Interviewer: The target is a Thermomonosporaceae protein, polyketide cyclase / dehydrase and lipid transport, possibly one domain of it: MRYEITADIDAPAERVWEVLVDVERWPEWTASMDEVRRLEDRPFGTGATVRIKQPKLPTAVWEVTDFVPGSSFTWVSKSSGITSTAVHELTSAPGGPVTVRLVFDQSGPLAPLLGVFAGRLVRRYLTLEAEGLKRRSESS

The starting nanobody, numbered sequentially, is: EVQLVESGGGVVQPGGSLRLSCVASRITPILLMMAWYRQTPGNQRDWLATIWFLGQTEYADSVKGRFTVSRDNAKNTVYLQMNSLRPEDTALYYCRDDFFEYWGQGTLVTVSS

This is the structural model for those sequences.
């Protein structure tokens, strides 16, 4: 099951990126996150692990599997036959807004079943994340 | 219409055990996120434990090690095993579908000598 949302953000790309990768502060700007805690004392990037609690979802550990500074990162969580992958991409054009693209993918034997019951929740959380990033990035 | 029915409450002496059951109606065959709460008179309902469809569990510190939540998906039932009961565990115990936000009617547990 795959979900995607995009949003245009009127802020410098460097500002949007700084907000995005400061992951422990996500609960300050999105209601989709109750707690986000880095599990290591290292720079955020490939191999970093993060414990995340979201409303109505079990606490999960996510590992950054792909990290392109200023551009994108992907993190993955695996639990009980479900692999969840979240992609966060920023693109911009000269003189244009920054576009964020959020992709959430779940695969594995039980993913279709959970998608039937939890898919609306996932779409809502992606919307909250995109809108929150926009508001936080556009504020001074 | 979803209906949650708790059972298994009763009177027990300190140090004793009880097993509570929560059976969901046939309208909601999948229990994605089920939880147990308790309430004493004049107080808010306190969260105790959560169990997820795939078996992950979380517990409040006040009951960790003494209470165990479990599930039987074939019976659409969630259980709360309560061991080493103390007088302060006396309360109305509720199950709740925390995903869809439905409450049961509660079952009374009294711990007294």
């Amino acid at each position: 099951m795959r979900y995607e949302i995009t949003a245009d953000i009127d802020a410098p790309a460097e500002r949007v990126w700084e907000v995005l990768v400061d992951v422990e502060r996500w609960p300050e700007w999105t209601a989709s996150m109750d707690e986000v805690r880095r599990l290591e004392d290292r720079p955020f990037g490939t191999g970093a692990t993060v414990r995340i609690k979201q409303p109505k979802l079990p606490t999960a550990v996510w590992e950054v599997t792909d990290f392109v500074p200023g551009s994108s990162f992907t993190w993955v969580s695996k639990s009980s036959g479900i692999t969840s992958t979240a992609v966060h991409e920023l693109t911009s054009a000269p003189g244009g807004p920054v576009t964020v693209r959020l992709v959430f993918d779940q695969s594995g034997p039980l993913a279709p079943l959970l998608g039937v019951f939890a898919g609306r929740l996932v779409r809502r959380y992606l919307t909250l994340e995109a809108e929150g990033l926009k508001r936080r990035s556009e504020s001074s | 219409e979803v209906q949650l029915v708790e059972s298994g409450g009763g009177v027990v002496q300190p140090g004793g055990s009880l097993r509570l059951s929560c059976v969901a109606s046939r309208i909601t065959p999948i229990l994605l996120m089920m939880a147990w709460y308790r309430q004493t008179p004049g107080n808010q309902r306190d969260w105790l434990a959560t169990i997820w469809f795939l078996g992950q569990t979380e517990y409040a510190d006040s009951v960790k090690g003494r209470f165990t939540v479990s599930r039987d998906n074939a019976k659409n039932t969630v259980y709360l095993q309560m061991n080493s009961l103390r007088p302060e565990d006396t309360a109305l115990y509720y199950c709740r579908d925390d995903f869809f936000e439905y409450w049961g009617q509660g079952t009374l547990v009294t711990v007294s000598s």

Designer: All structures and binding effects here are computed estimates, untested by experiment.

Interviewer: What does Asp98 to Ser do in the binder's CDR3 loop?

Designer: Predicted affinity is higher, making this the current lead. Both side chains only graze target Lys56, but neighbouring binder Phe99 now rests against that lysine, so the benefit may be indirect.

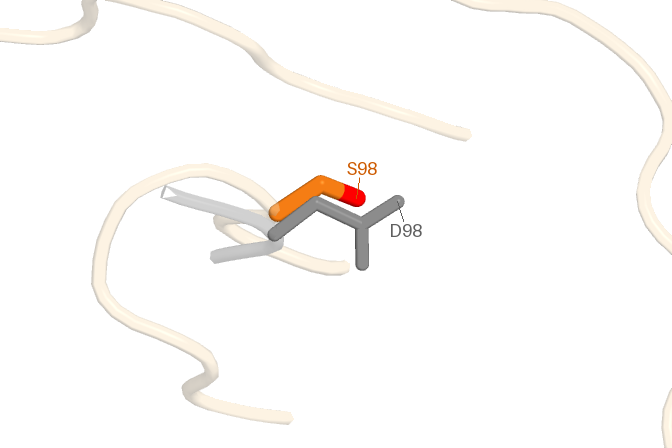
Asp98 to Ser, with the old side chain gray and the new orange; target residues, blue in close-ups, are too distant to appear. These views use one predicted model apiece and draw its polar contacts as dashes; some don't hold up in repeat predictions, and the text doesn't count them.

Interviewer: And Phe99 to Trp, next door?

Designer: It is predicted to bind far worse. Phe99 hydrogen-bonds through its backbone to target Lys56 and touches Ala118 and Leu121. The candidate has no reliable placement, so perhaps this version of the binder accommodates the larger ring poorly.

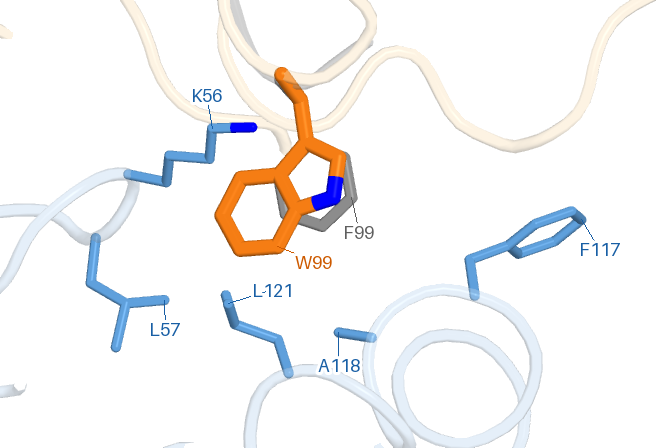
Phe99 to Trp, overlaid on the earlier pose, with target Lys56, Ala118 and Leu121.

Interviewer: What about Phe99 to Trp with Phe100 to Asp?

Designer: The modelled interaction gets much weaker. Binder Phe100 has no consistent target contact to lose, and making it acidic still leaves the Trp99 candidate without a dependable pose.

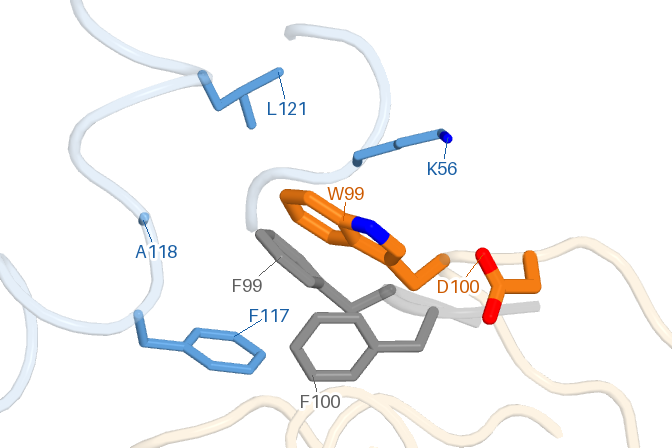
Phe99 to Trp and Phe100 to Asp, with target Lys56, Phe117 and Leu121.

Interviewer: And Phe99 to Trp with Pro29 to Gly, in CDR1?

Designer: Predicted affinity is far lower, and the binding geometry is uncertain. Glycine removes a ring that lies against target Phe117, but Trp99 alone already fares badly, so glycine cannot be singled out.

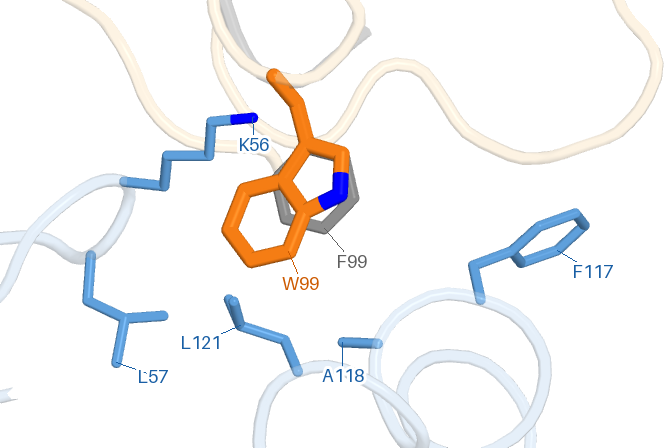
Phe99 to Trp, overlaid on the earlier pose, near target Lys56, Leu57 and Phe117.

Interviewer: How about Ile30 to Met in CDR1, with Glu58 to Ser in CDR2?

Designer: The pair is predicted to destabilize the complex greatly, leaving no trustworthy pose. Ile30 contacts target Leu113 and Phe117, while Glu58 hydrogen-bonds to target Thr59's backbone and side chain. Serine may be too short for those bonds.

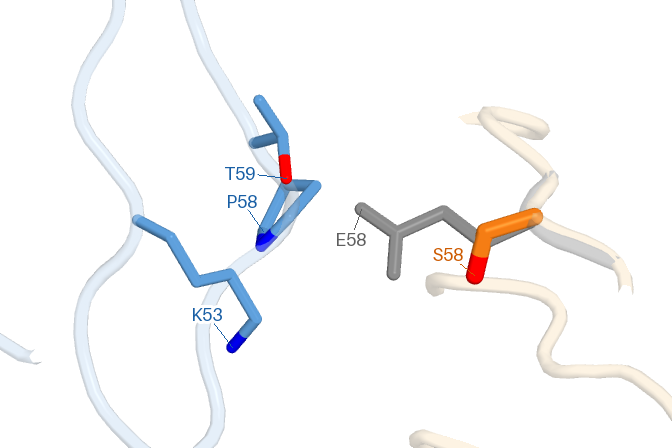
Glu58 to Ser, overlaid on the earlier pose, with target Lys53, Pro58 and Thr59.

Interviewer: Within CDR1, what of Pro29 to Tyr and Met33 to Asp?

Designer: This candidate is predicted to bind much worse and cannot be placed reliably. Pro29 meets target Phe117, and Met33 lies along target Lys56. Despite its complementary charge, aspartate may be a poor substitute against lysine's hydrocarbon stem.

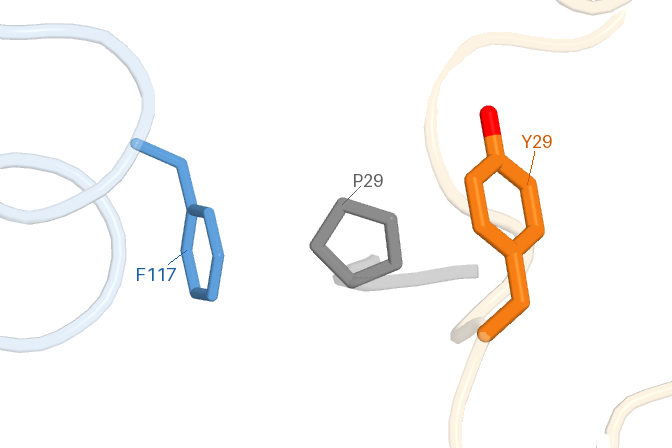
Pro29 to Tyr, overlaid on the earlier pose, beside target Phe117.

Interviewer: In CDR2, what happens with Phe53 to Asp and Leu54 to Tyr?

Designer: Predicted affinity is much lower, with the pose unresolved. Phe53 sits against target Leu110, Leu113 and Leu114, a greasy patch that probably disfavors charge. Binder Leu54 touches target Ser80, Ile82 and Leu114, where tyrosine may fit poorly.

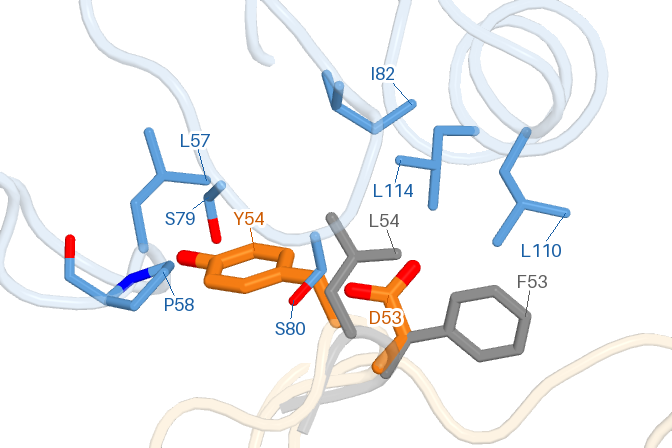
Phe53 to Asp and Leu54 to Tyr, overlaid on the earlier pose, with target Ser80, Ile82 and Leu110.

Interviewer: And Phe53 to Tyr with Leu54 to Pro?

Designer: The modelled interaction gets far weaker, and no clear arrangement emerges. Leu54's backbone hydrogen-bonds to target Ser80, and proline could distort that backbone. Tyrosine also brings a hydroxyl toward the target's leucines; either could contribute.

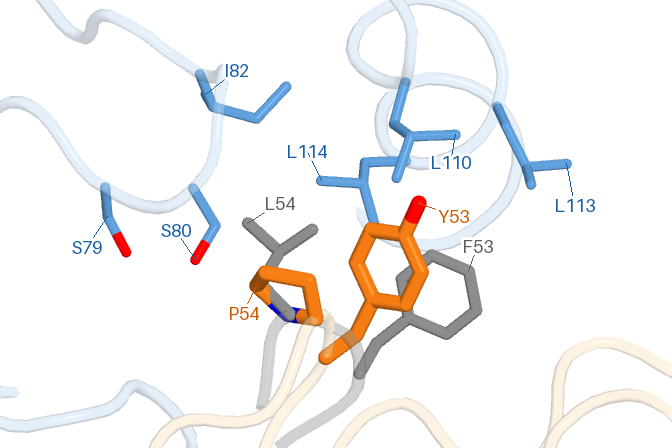
Phe53 to Tyr and Leu54 to Pro, overlaid on the earlier pose, with target Ser80, Leu110 and Leu113.

Interviewer: What about Pro29 to Gly with Phe100 to Asp?

Designer: Together they are predicted to stabilize the complex, and both join Ser98 in the current lead. Gly29 only brushes target Phe117, and position 100 still lacks a steady partner. Binder Gln56 gains a hydrogen bond to target Ser80, while binder Phe53 and Leu54 lose target Leu114. These mixed changes don't clearly explain the gain.

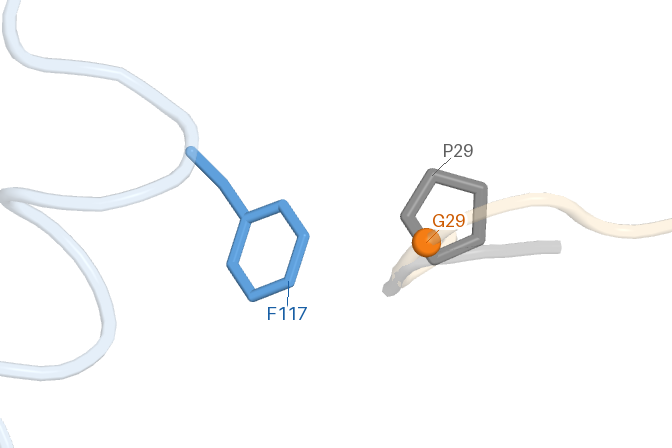
Pro29 to Gly, beside target Phe117.

Interviewer: How do Ser98 to Val and Phe99 to Met compare?

Designer: Predicted affinity is far lower. Valine makes fuller contact with target Lys56, but methionine loses the backbone hydrogen bond to it and the contact with target Leu121. Binder Ile30, Leu32 and Met33 also lose contacts, suggesting the disturbance spreads to CDR1.

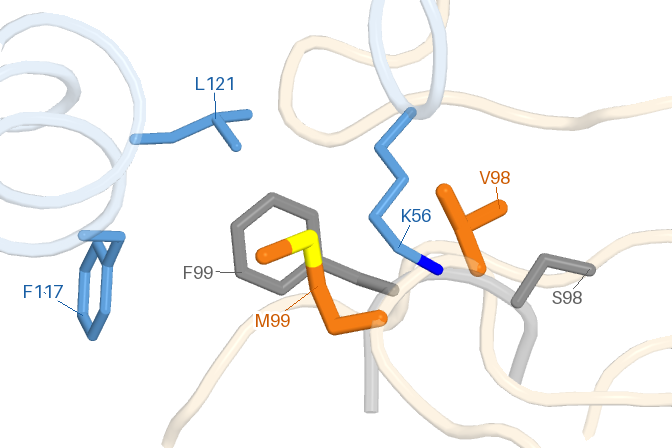
Ser98 to Val and Phe99 to Met, with target Lys56, Phe117 and Leu121.

Interviewer: And Leu54 to Asp alone?

Designer: It is predicted to bind far worse, without a credible pose. In the current lead, Leu54 nestles against target Ser80 and Leu110. Partly burying a carboxylate there is probably costly.

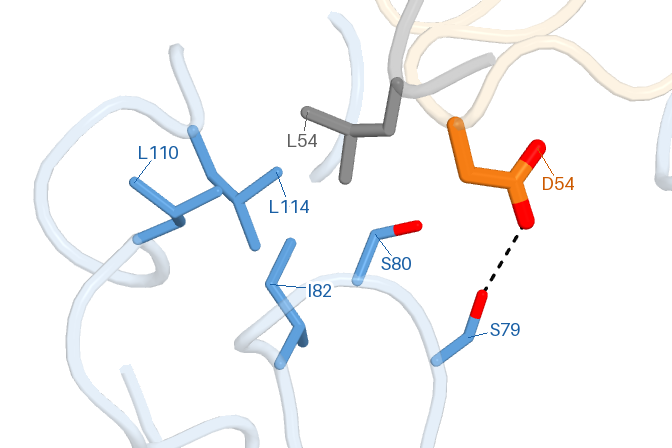
Leu54 to Asp, with target Ser80, Ile82 and Leu110.

Interviewer: What comes of Trp52 to Leu and Glu58 to Ser, both in CDR2?

Designer: The modelled interaction gets much weaker, and the binder sits differently. Trp52's contacts with target Lys56, Leu57 and Pro58 disappear, as do Glu58's bonds to target Thr59. Both replacements lie near target Leu110 instead, suggesting that one or both original residues set the orientation.

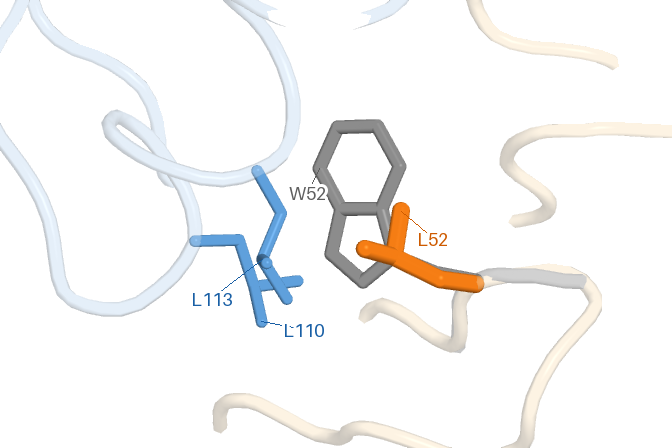
Trp52 to Leu, with the old binder overlaid on the new pose, near target Leu110 and Leu113.

Interviewer: What about Leu32 to Met, in CDR1, with Leu54 to Ile?

Designer: Predicted affinity is lower. Met32 keeps target Phe117, and both new residues reach target Leu114. However, Ile54 loses target Ser80, and binder Gln56 trades its Ser80 bond for target Thr59's backbone. The added hydrophobic contact apparently doesn't compensate.

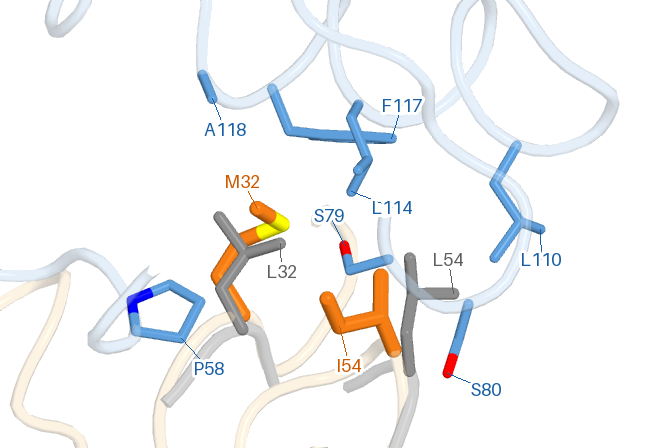
Leu32 to Met and Leu54 to Ile, with target Ser80, Leu114 and Phe117.

Interviewer: And Phe53 to Tyr with Leu54 to Phe?

Designer: These are predicted to destabilize the complex severely, leaving its geometry in doubt. Phe53 now only skims target Leu113. A ring may not suit Leu54's place beside target Ser80 and Leu110, though neither mutation is isolated.

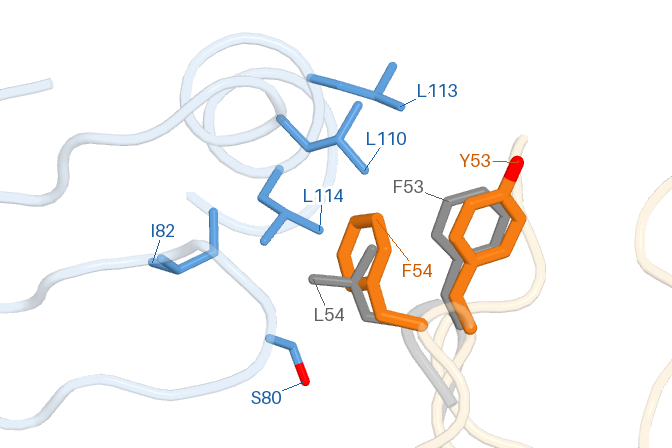
Phe53 to Tyr and Leu54 to Phe, overlaid on the earlier pose, with target Ser80, Leu110 and Leu113.

Interviewer: How does Ile30 to Phe fare with Leu54 to Ile?

Designer: The candidate is predicted to bind much worse. Phe30 keeps target Leu113 and Phe117, but binder Ile54 and Gln56 again lose target Ser80. That repetition suggests isoleucine's branching near the backbone suits this spot poorly.

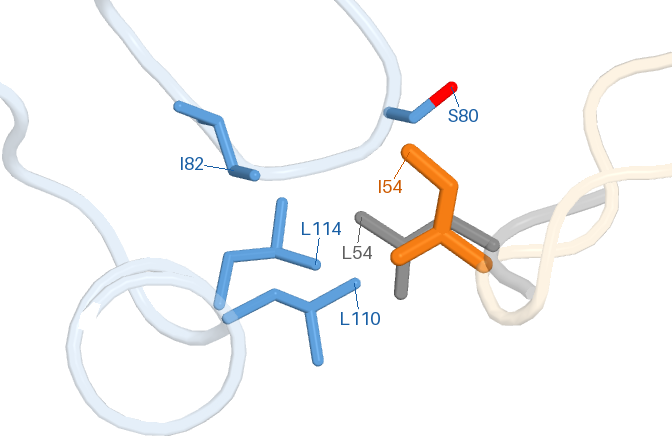
Leu54 to Ile, with target Ser80, Ile82 and Leu110.

Interviewer: What of Ile30 to Met with Phe99 to Met?

Designer: The modelled interaction gets weaker. Met30 adds target Leu114, while Met99 keeps the backbone bond to target Lys56 but loses Leu121. Both Met99 candidates miss that helix residue, which an aromatic ring may cover better.

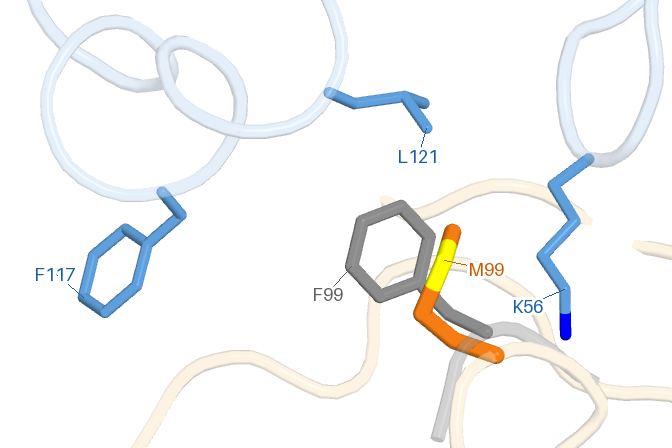
Phe99 to Met, with target Lys56, Phe117 and Leu121.

Interviewer: And Ile30 to Lys with Phe99 to Leu?

Designer: Predicted affinity is far lower, and no placement is convincing. Lysine brings charge to where Ile30 meets the target's hydrophobic Leu113 and Phe117, and leucine may not span target Lys56 and Leu121 as Phe99 does.

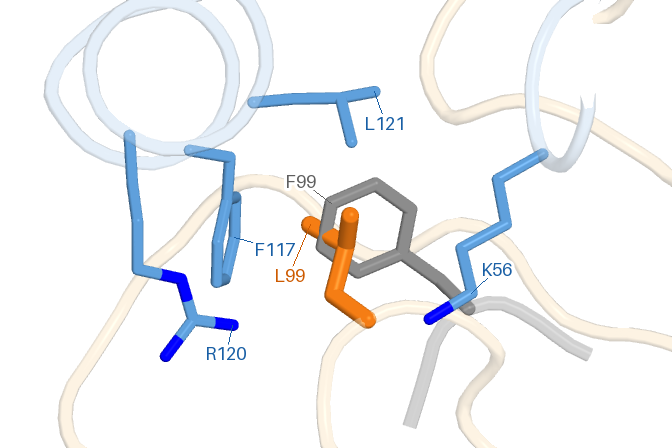
Phe99 to Leu, with target Lys56, Phe117 and Leu121.

Interviewer: What about Gln56 to Asn, in CDR2, with Phe99 to Trp?

Designer: This candidate is predicted to bind better and becomes the current lead. The shorter Asn56 keeps target Pro58 and Ser80 and adds a hydrogen bond to Ser79. Trp99 retains phenylalanine's contacts, and its broader ring adds target Leu57 and Ala118. Since tryptophan fares badly in earlier candidates, its fit probably depends on Asn56, the combined Gly29 and Asp100, or both.

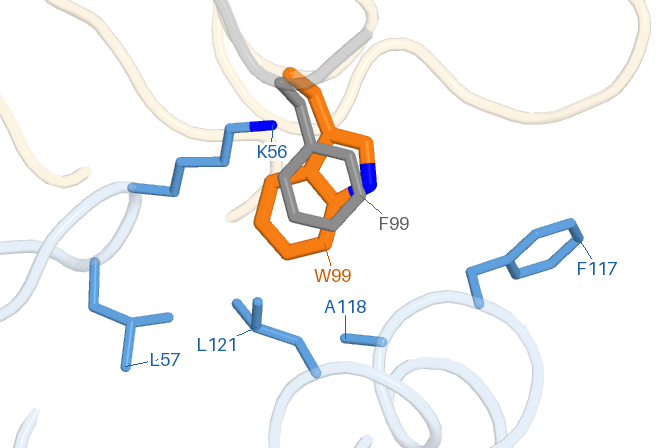
Phe99 to Trp, with target Lys56, Leu57, Ala118 and Leu121.

Interviewer: Which design is best overall?

Designer: That one, carrying Pro29 to Gly, Gln56 to Asn, Asp98 to Ser, Phe99 to Trp and Phe100 to Asp. Its predicted affinity is far higher than the starting design's, and its interface is modelled with confidence.

Its sequence is: EVQLVESGGGVVQPGGSLRLSCVASRITGILLMMAWYRQTPGNQRDWLATIWFLGNTEYADSVKGRFTVSRDNAKNTVYLQMNSLRPEDTALYYCRDSWDEYWGQGTLVTVSS

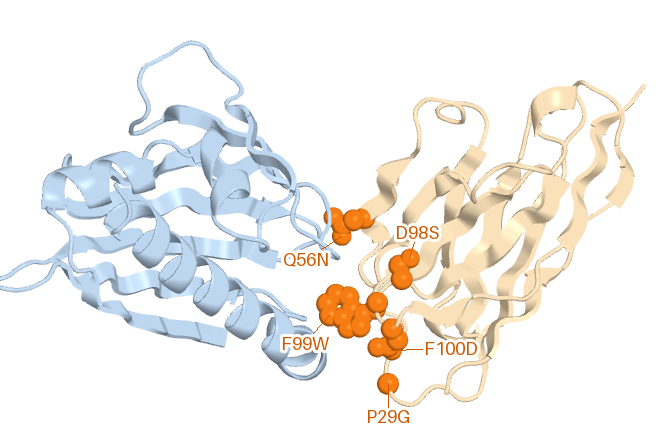
The final complex, with the target pale blue, the binder pale orange and mutated side chains as orange spheres.

Interviewer: So what does this target want from a binder?

Designer: The predictions favor surrounding target Lys56 with binder Met33, Trp52, a salt bridge from Glu101, and an aromatic residue at 99 that also reaches target Leu121. Hydrophobic binder residues at 30, 32 and 53 suit the target's helical Leu113 and Phe117. In CDR2, they favor leucine at 54, an amide at 56 bonding to target Ser79 and Ser80, and glutamate at 58 bonding to target Thr59. Serine is preferred to aspartate at binder position 98.

They disfavor replacing Leu54, putting charge at 30, 33 or 53, losing the ring at 99, and shrinking Trp52 or Glu58, although most of that evidence comes from paired mutations. Tryptophan at 99 is favored only alongside the final design's other mutations.